A nanobody against ribonuclease VapC

The surface that this nanobody covered on ribonuclease VapC, from Alphaproteobacteria, took in the target's N-terminus, the ends of nearby helices with their adjoining loops, and a stretch of chain near the C-terminus. All the structures and binding effects here were computed, and none was measured.

The target sequence was: MILLDTDAVSNESKRVPDPNAAAWLASQVDGTLFLSVVTIDEIEYGIAKISKSGKEVAAQKLCAWRDGLVHRFSSRILPVTIEVSKRCGRLRAELGHGGYDILIAATAIEHGLVVATRNMKHFGPTGVSLVNPWT

The starting nanobody was: QVQLQESGGGLVQAGGSLRLSCTYSGQSSENSPMGWFRQAPGKERETVATIFKKGRPTQYADAVKGRFTISRDNAKDTVYLEMNSLKPEDTAVYYCASTSPGRTGTASVNWGQGTQVTVSS

This is the structural model for those sequences.
């Protein structure tokens, strides 16, 4: 089972999606794919910035896409639990820095998931198992 | 490499029950999620149920909720699917799936060979 990072799931919302990542995602059985609530946070941040810049039509299209994503994944959107938070804290101490990538990695490690990402340098030091859909 | 072997399929009358088993071997699976999937002739492979080692989250397809139960025995490296109140629509090849770990971008979902379940009316 695979935890998609934000870039991997957001590829389908782009004006010109990357064809390798799109083909990889289309080849997966849907029930093998998971999201983190952190990805929902990042998507909402992006929508709010677009709306704040006055691009309301674009923001509404992304809202519709986000709502469809939440419906599609439903129970496959994983929360940040106490155990995930503890793991994240340990990883941040070991690596000397933090960020949403560490929360995603901690979620994946806690549940034995593979992270699908192109950001191999960000995730590699966490020790999480990886796949890169762009290659 | 992770190897998965399904068993317990067969022919059963509608309303009957089966228990499928999937034995996991190769690299350690203790934290790996596992699942049951099925493919009927001419259809795409679909989710039946998934389970984390710690039992969360467990998902079931709407068509099987209340009838099927996924469970695992980590001491035996085995995942189970208890199938009750079977319907002809449950006829399919049932596949077990897990994930092979990989730190260099080579991790993947791995599938068993499948076990046939046939439900006659």
């Amino acid at each position: 089972m695979i935890l998609l990072d934000t870039d991997a799931v957001s590829n389908e919302s782009k004006r010109v999606p990357d064809p390798n990542a799109a083909a990889w995602l289309a080849s997966q059985v849907d029930g093998t794919l998971f999201l983190s609530v952190v990805t929902i946070d990042e998507i909402e941040y992006g929508i709010a910035k677009i709306s704040k810049s006055g691009k309301e039509v674009a923001a509404q299209k992304l809202c519709a896409w986000r709502d469809g994503l939440v419906h599609r994944f439903s129970s496959r959107i994983l929360p940040v639990t106490i155990e995930v938070s503890k793991r994240c804290g340990r990883l941040r101490a070991e690596l000397g820095h933090g960020g949403y990538d560490i929360l995603i990695a901690a979620t994946a490690i806690e549940h034995g998931l593979v992270v699908a990402t192109r950001n191999m340098k960000h995730f590699g030091p966490t020790g999480v198992s990886l796949v890169n859909p762009w290659t | 490499q992770v190897q998965l072997q399904e068993s317990g399929g067969g022919l059963v009358q509608a309303g009957g029950s089966l228990r499928l088993s999937c034995t996991y071997s190769g690299q350690s699976s203790e934290n790996s999620p596992m699942g049951w999937f099925r493919q009927a002739p001419g259809k795409e492979r679909e989710t039946v149920a998934t389970i984390f080692k710690k039992g969360r989250p467990t998902q079931y397809a709407d068509a099987v909720k209340g009838r099927f139960t996924i469970s695992r025995d980590n001491a035996k490296d085995t995942v189970y699917l208890e199938m009750n109140s079977l319907k002809p629509e449950d006829t399919a090849v049932y596949y077990c799936a897990s994930t092979s770990p990989g730190r260099t971008g080579t991790a993947s979902v791995n599938w068993g060979q499948g076990t046939q379940v046939t439900v006659s009316s």

Residues are numbered sequentially along each chain, without an antibody scheme. In the starting model, the binder's framework residues F37, R45 and W111 gathered around target V29, CDR1 lay against target M1, CDR2 met target H111, and CDR3 ran alongside target L130. Each design was made from the best binder so far, the parent sequence, and compared with it.

The first change was P57K, at a CDR2 proline that had no steady contact with the target. The design was predicted to bind better and became the parent sequence. The lysine only grazed target L78 and H111, so its contacts hardly explained the gain, though removing proline may have let the backbone relax.

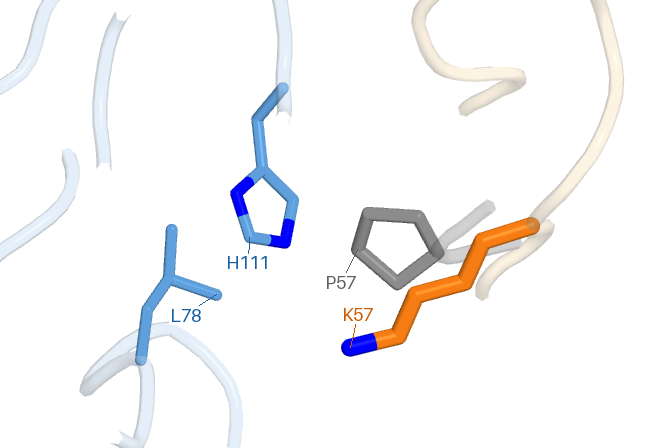
P57K is shown near target L78 and H111, with the old binder overlaid on the new pose, the old side chain gray, the new one orange and target residues blue. Each close-up shows one of several predicted models, with close polar atoms joined by dashes; only those that persist from model to model count as bonds in the text.

Next came G35P, at a CDR1 glycine that just brushed target M1. Computed binding went down, and the glycine stayed. Proline rested against M1, but binder F37 lost its own contact there, which suggested that the new ring had displaced a more useful partner.

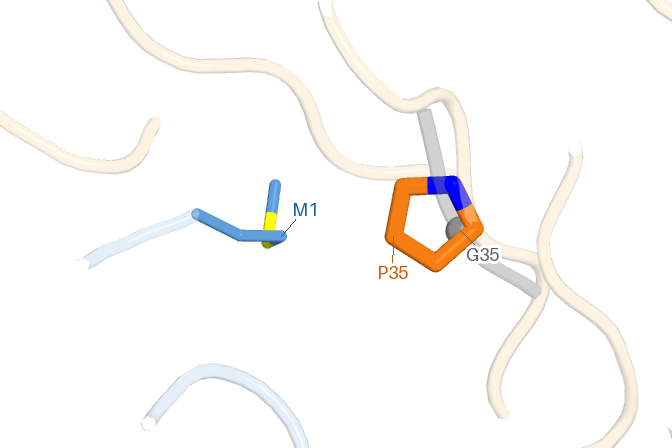
G35P is shown beside target M1.

In CDR3, T106N replaced a threonine whose backbone was hydrogen bonded to that of target L130. Computed binding stayed about level, and the change was not kept. Asparagine made the same bond, so either small polar side chain seemed to serve.

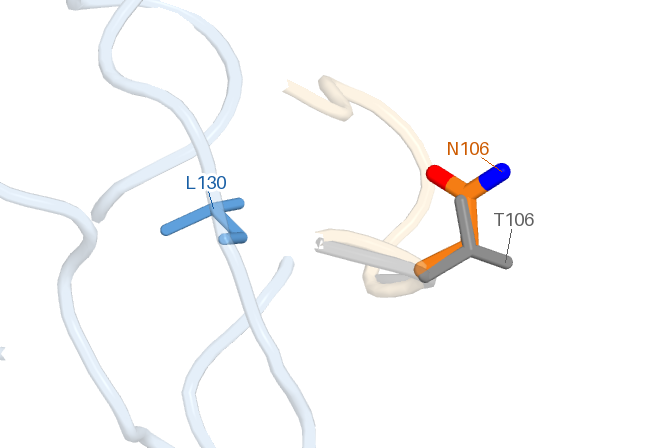
T106N is shown with target L130.

G35L/T99D/R103K altered the glycine beside target M1 and two CDR3 residues. Binder T99 had bonded to the backbone of M1 and leaned on target V114, while binder R103 lay against target G127. This design was predicted to bind far worse and could not be placed reliably on the target. Burying an aspartate near nonpolar side chains may have been costly, but no single change could be blamed.

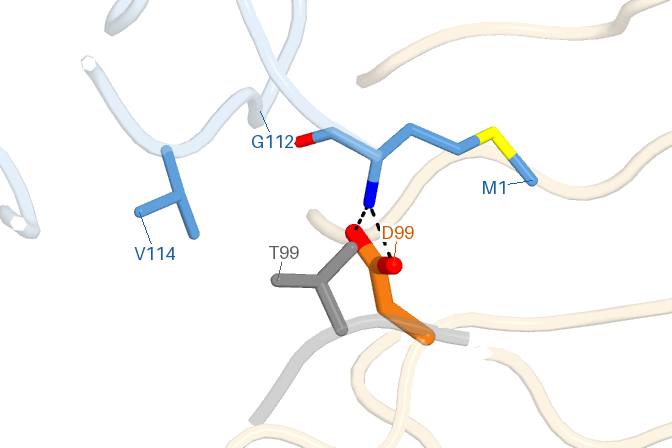
T99D is shown among target M1, G112 and V114.

R56S shortened a CDR2 arginine that had no consistent partner on the target. There was little difference in computed binding, and arginine remained. Serine found no partner either, and the contact between binder R103 and target G127 disappeared at no apparent cost.

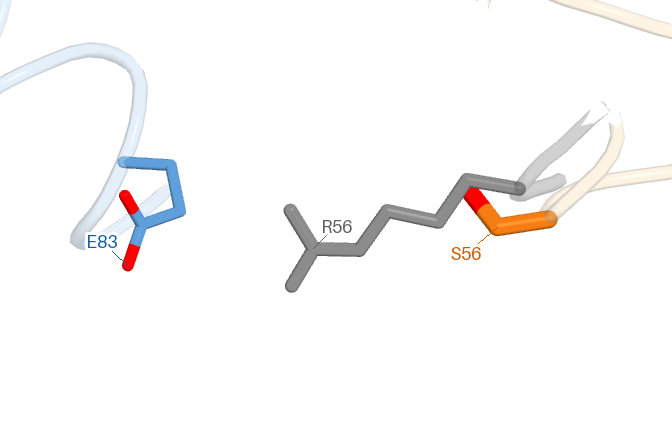
R56S is shown with target E83.

G102D/T104S/T106S changed three CDR3 residues. Binder G102 and T106 had both paired their backbones with target L130, and binder T104 had lightly touched target M120. Computed binding went up, and all three were carried forward. Those contacts persisted, and the backbone of D102 added a hydrogen bond to target S129. Elsewhere, binder P33 and F52 gained packing against target L113, and binder R56 against target E83. The nanobody may have settled more closely, though which change was responsible remained open.

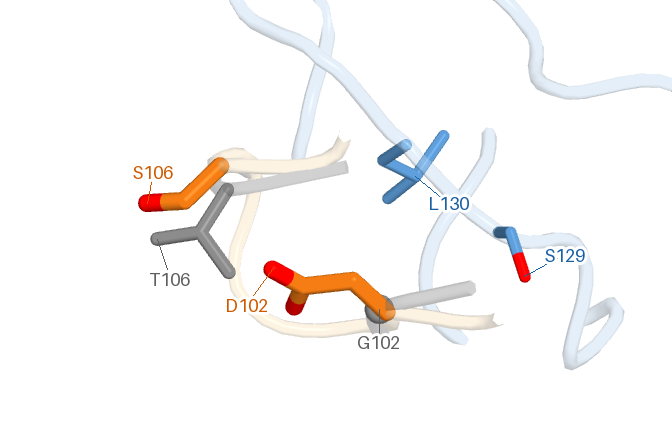
G102D and T106S are shown alongside target S129 and L130.

G35V/F52Q/G105S involved every CDR. Binder G35 had skimmed target M1, binder F52 had nestled against target F34, H111 and L113, and binder G105 had shared a backbone hydrogen bond with target N132. The result was predicted to bind much worse, with no dependable pose. Losing the aromatic ring was a plausible cause, as was crowding at either former glycine.

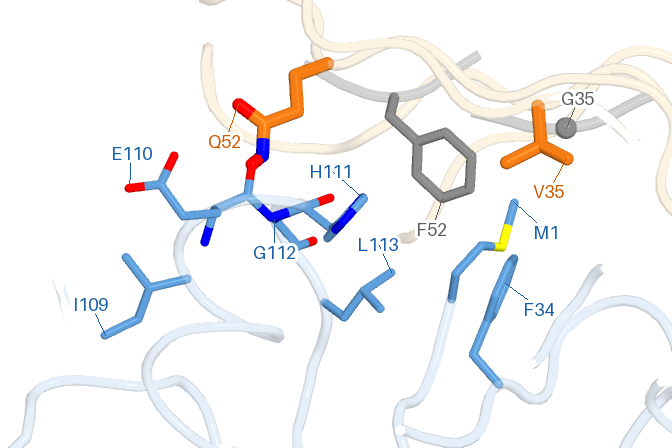
F52Q and G35V are shown with target M1, F34, I109, E110, H111, G112 and L113.

S106V replaced the binder serine whose backbone paired with target L130. Computed binding went down sharply. Valine lay against target V131, but its bond to L130 was gone, and binder R56 lost contacts with target E83, E110 and H111. Since the similarly branched threonine had supported the pairing, as had asparagine, the likelier problem was the loss of a polar group.

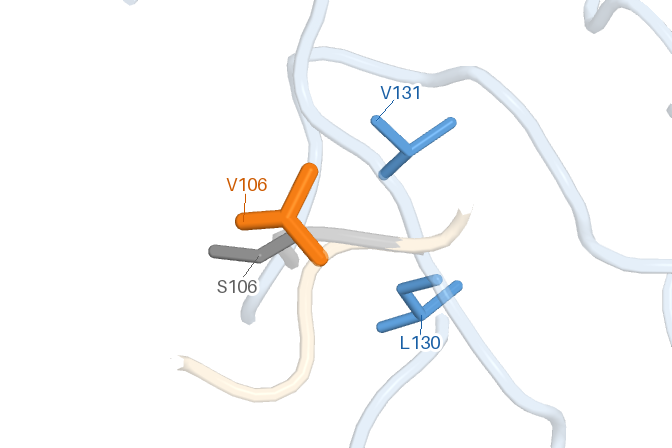
S106V is shown beside target L130 and V131.

In CDR1, P33A removed a proline that sat against target M1, G112 and L113. This design was predicted to bind better and became the parent sequence. Alanine kept the M1 contact and formed a backbone hydrogen bond with G112. Binder K53 gained another with target H111, although binder R56 gave up several contacts. Proline has no backbone NH to donate, so alanine probably helped by supplying one where the target could accept it.

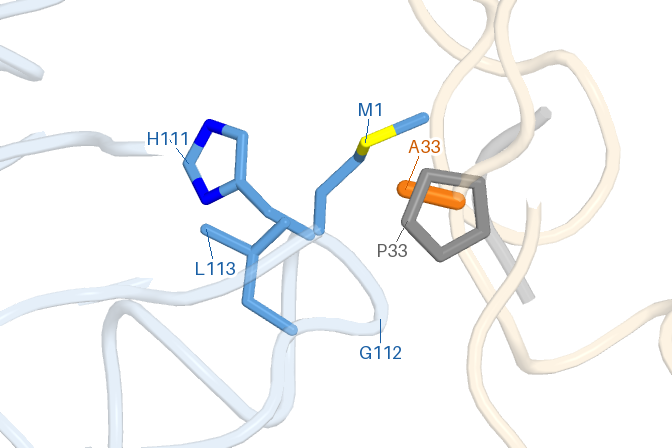
P33A is shown with target M1, H111, G112 and L113.

R103H exchanged the CDR3 arginine that rested on target G127. The design was predicted to bind about as well as the parent sequence and was set aside. Histidine hydrogen bonded to the backbones of target G127 and V128, perhaps merely replacing bonds that those groups would otherwise make with water.

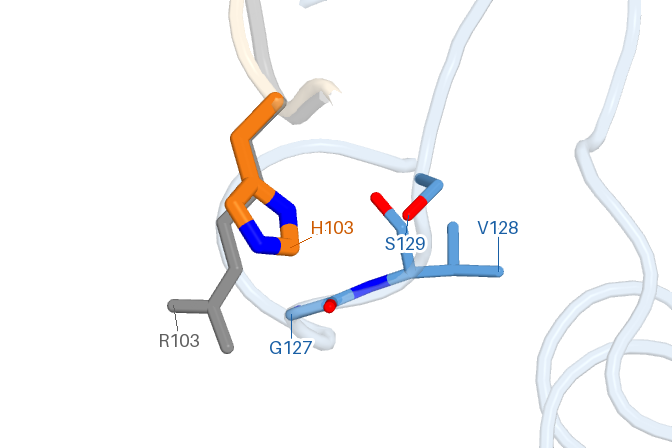
R103H is shown near target G127, V128 and S129.

G35P was then made in the parent sequence carrying A33, where the glycine still only brushed target M1. Down went computed binding, as before. Proline and binder V109 both gained packing with M1, while binder F37 again lost it. The added contacts apparently could not make up for that loss.

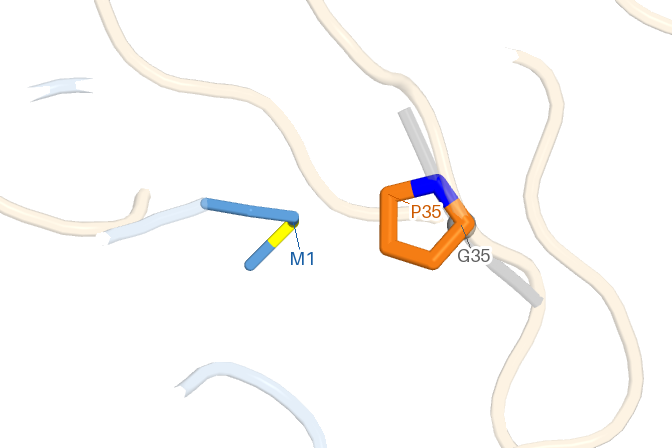
G35P is shown next to target M1.

F52S/D102Q/R103H replaced the binder's ring against target F34, H111 and L113, its aspartate with backbone bonds to target S129 and L130, and its arginine on target G127. The combination was predicted to bind far worse. The new residues only grazed target H111, S129 and L130, respectively. Binder K53 reached target G112, but binder R56 lost a salt bridge to target E110. Because R103H alone had been harmless, suspicion fell mainly on the other two changes.

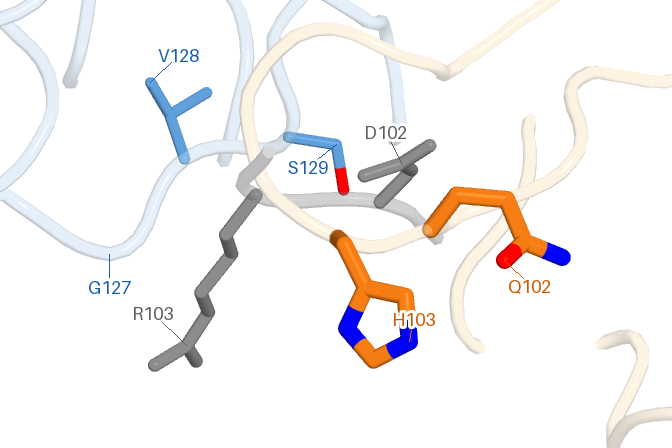
R103H and D102Q are shown with target G127, V128 and S129.

K53R altered a CDR2 lysine that lay along target E110 and H111, bonded to the backbones of target I109 and H111, and sat near the like charge of target R87. Computed binding hardly moved, so lysine stayed. Arginine, still close to R87, gained a salt bridge with E110 but lost the I109 bond, and binder T99 lost its bond to target M1. The gain and losses seemed to cancel.

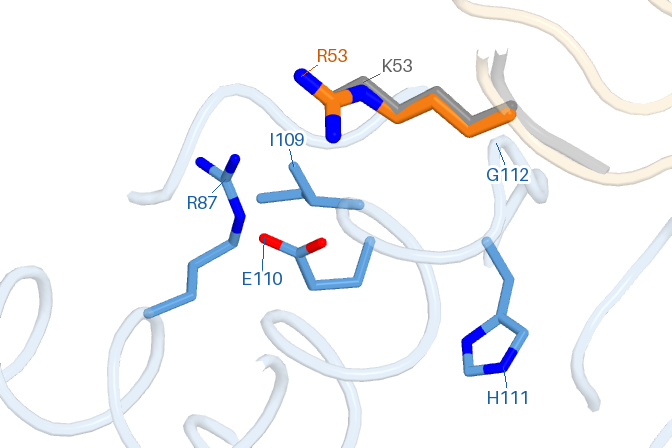
K53R is shown among target R87, I109, E110, H111 and G112.

S29F/M34V/D102G combined two CDR1 changes with a reversal in CDR3. Binder S29 had no regular contact, binder M34 had skimmed target M1, and the backbone of binder D102 had bonded to target S129 and L130. Computed binding was essentially unchanged, and the parent sequence stood. The CDR1 positions stayed peripheral and glycine kept both bonds, though binder G105 lost its bond to target N132. The aspartate side chain therefore appeared dispensable.

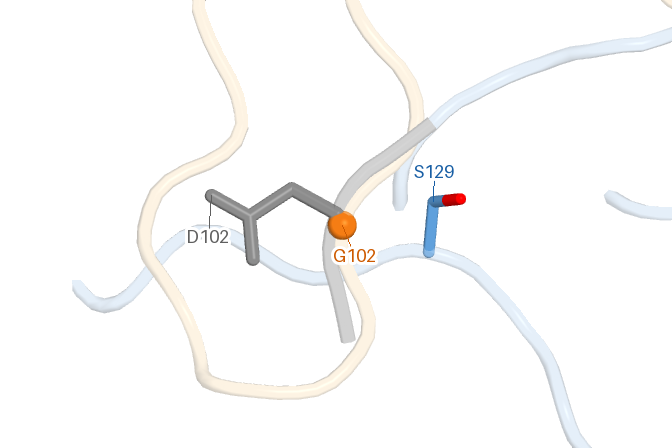
D102G is shown beside target S129.

K53M/G105F/S106W replaced the binder lysine along target E110 and H111, together with the glycine and serine paired with target N132 and L130. Computed binding went down steeply. Methionine kept most of the lysine's contacts, though not the bond to target I109. Phenylalanine merely brushed target L130 and V131, tryptophan found no steady contact, and binder D102 and A107 lost their backbone bonds too. The bulky rings had probably pried CDR3 away, although neither was tried alone.

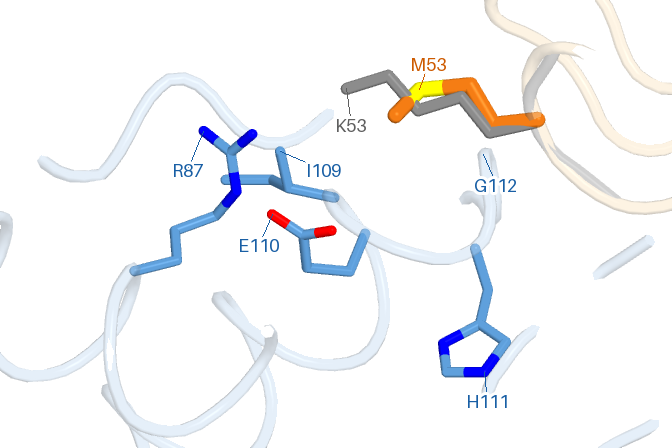
K53M is shown with target R87, I109, E110, H111 and G112.

G35L, this time by itself, replaced the binder glycine at the edge of target M1. The design was predicted to bind worse. Leucine pressed against M1 and binder R56 gained contacts with target E83 and E110, but binder F37 came off M1 and binder R45 off target V29. As with proline, filling this space seemed to unseat the framework.

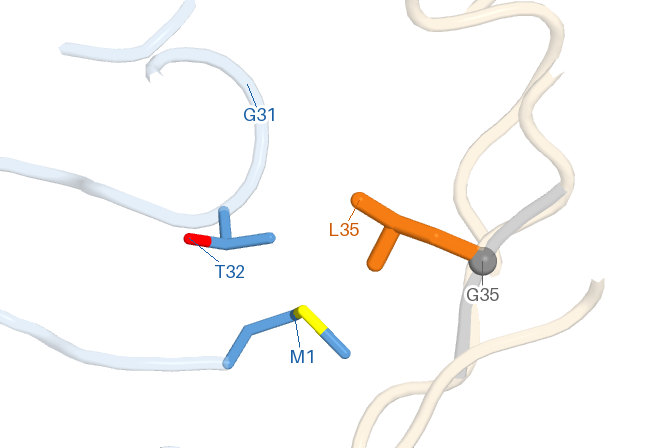
G35L is shown near target M1, G31 and T32.

F52L exchanged the CDR2 phenylalanine that lay against target F34, H111 and L113. Computed binding went down by a wide margin. Leucine still reached F34 and H111 but touched target L78 in place of L113, and binder R56 lost its salt bridge to target E110. Hydrophobicity alone seemed insufficient, and the patch likely suited a broad, flat ring.

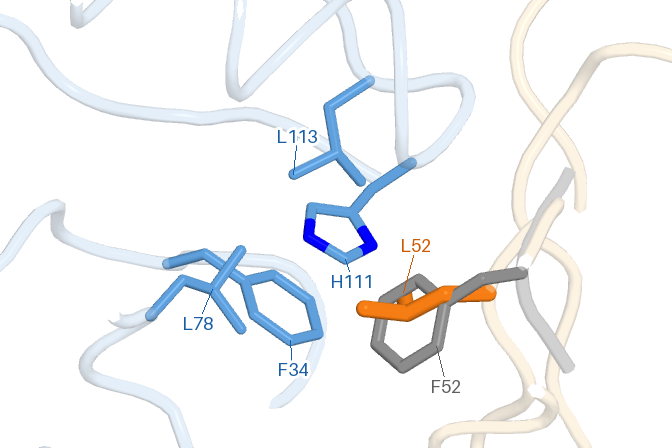
F52L is shown among target F34, L78, H111 and L113.

The best design overall carried P33A/P57K/G102D/T104S/T106S. It was predicted to bind far better than the starting nanobody, and its interface was modelled with confidence.

Its sequence was: QVQLQESGGGLVQAGGSLRLSCTYSGQSSENSAMGWFRQAPGKERETVATIFKKGRKTQYADAVKGRFTISRDNAKDTVYLEMNSLKPEDTAVYYCASTSPDRSGSASVNWGQGTQVTVSS

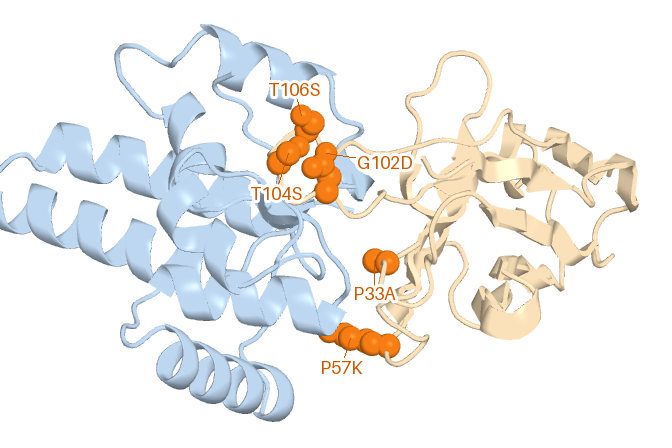
The final complex is shown with the target pale blue, the binder pale orange and the side chains that differ from the start as orange spheres.

On this target, the predictions favored a binder that paired its backbone with exposed target backbone. That meant alanine over proline at binder position 33, opposite target G112, and a CDR3 lying close along target S129, L130 and N132. Within that loop, the pairing held with glycine or aspartate at 102, glycine at 105, a small polar residue at 106 and alanine at 107.

Among the binder's side chains, the predictions favored phenylalanine at 52 against target F34, H111 and L113, and glycine at 35, which appeared to leave room for binder F37 to reach target M1. Lysine did better than proline at 57, and either lysine or arginine suited 53, beside target E110. Binder T99 lay on target M1 and V114, and binder V109 and W111 covered target T32, though none was tested alone. The changes to avoid were a larger residue at 35, loss of the ring at 52, valine at 106 and, on the weaker evidence of combined changes, an acid at 99 or bulky aromatics at 105 and 106.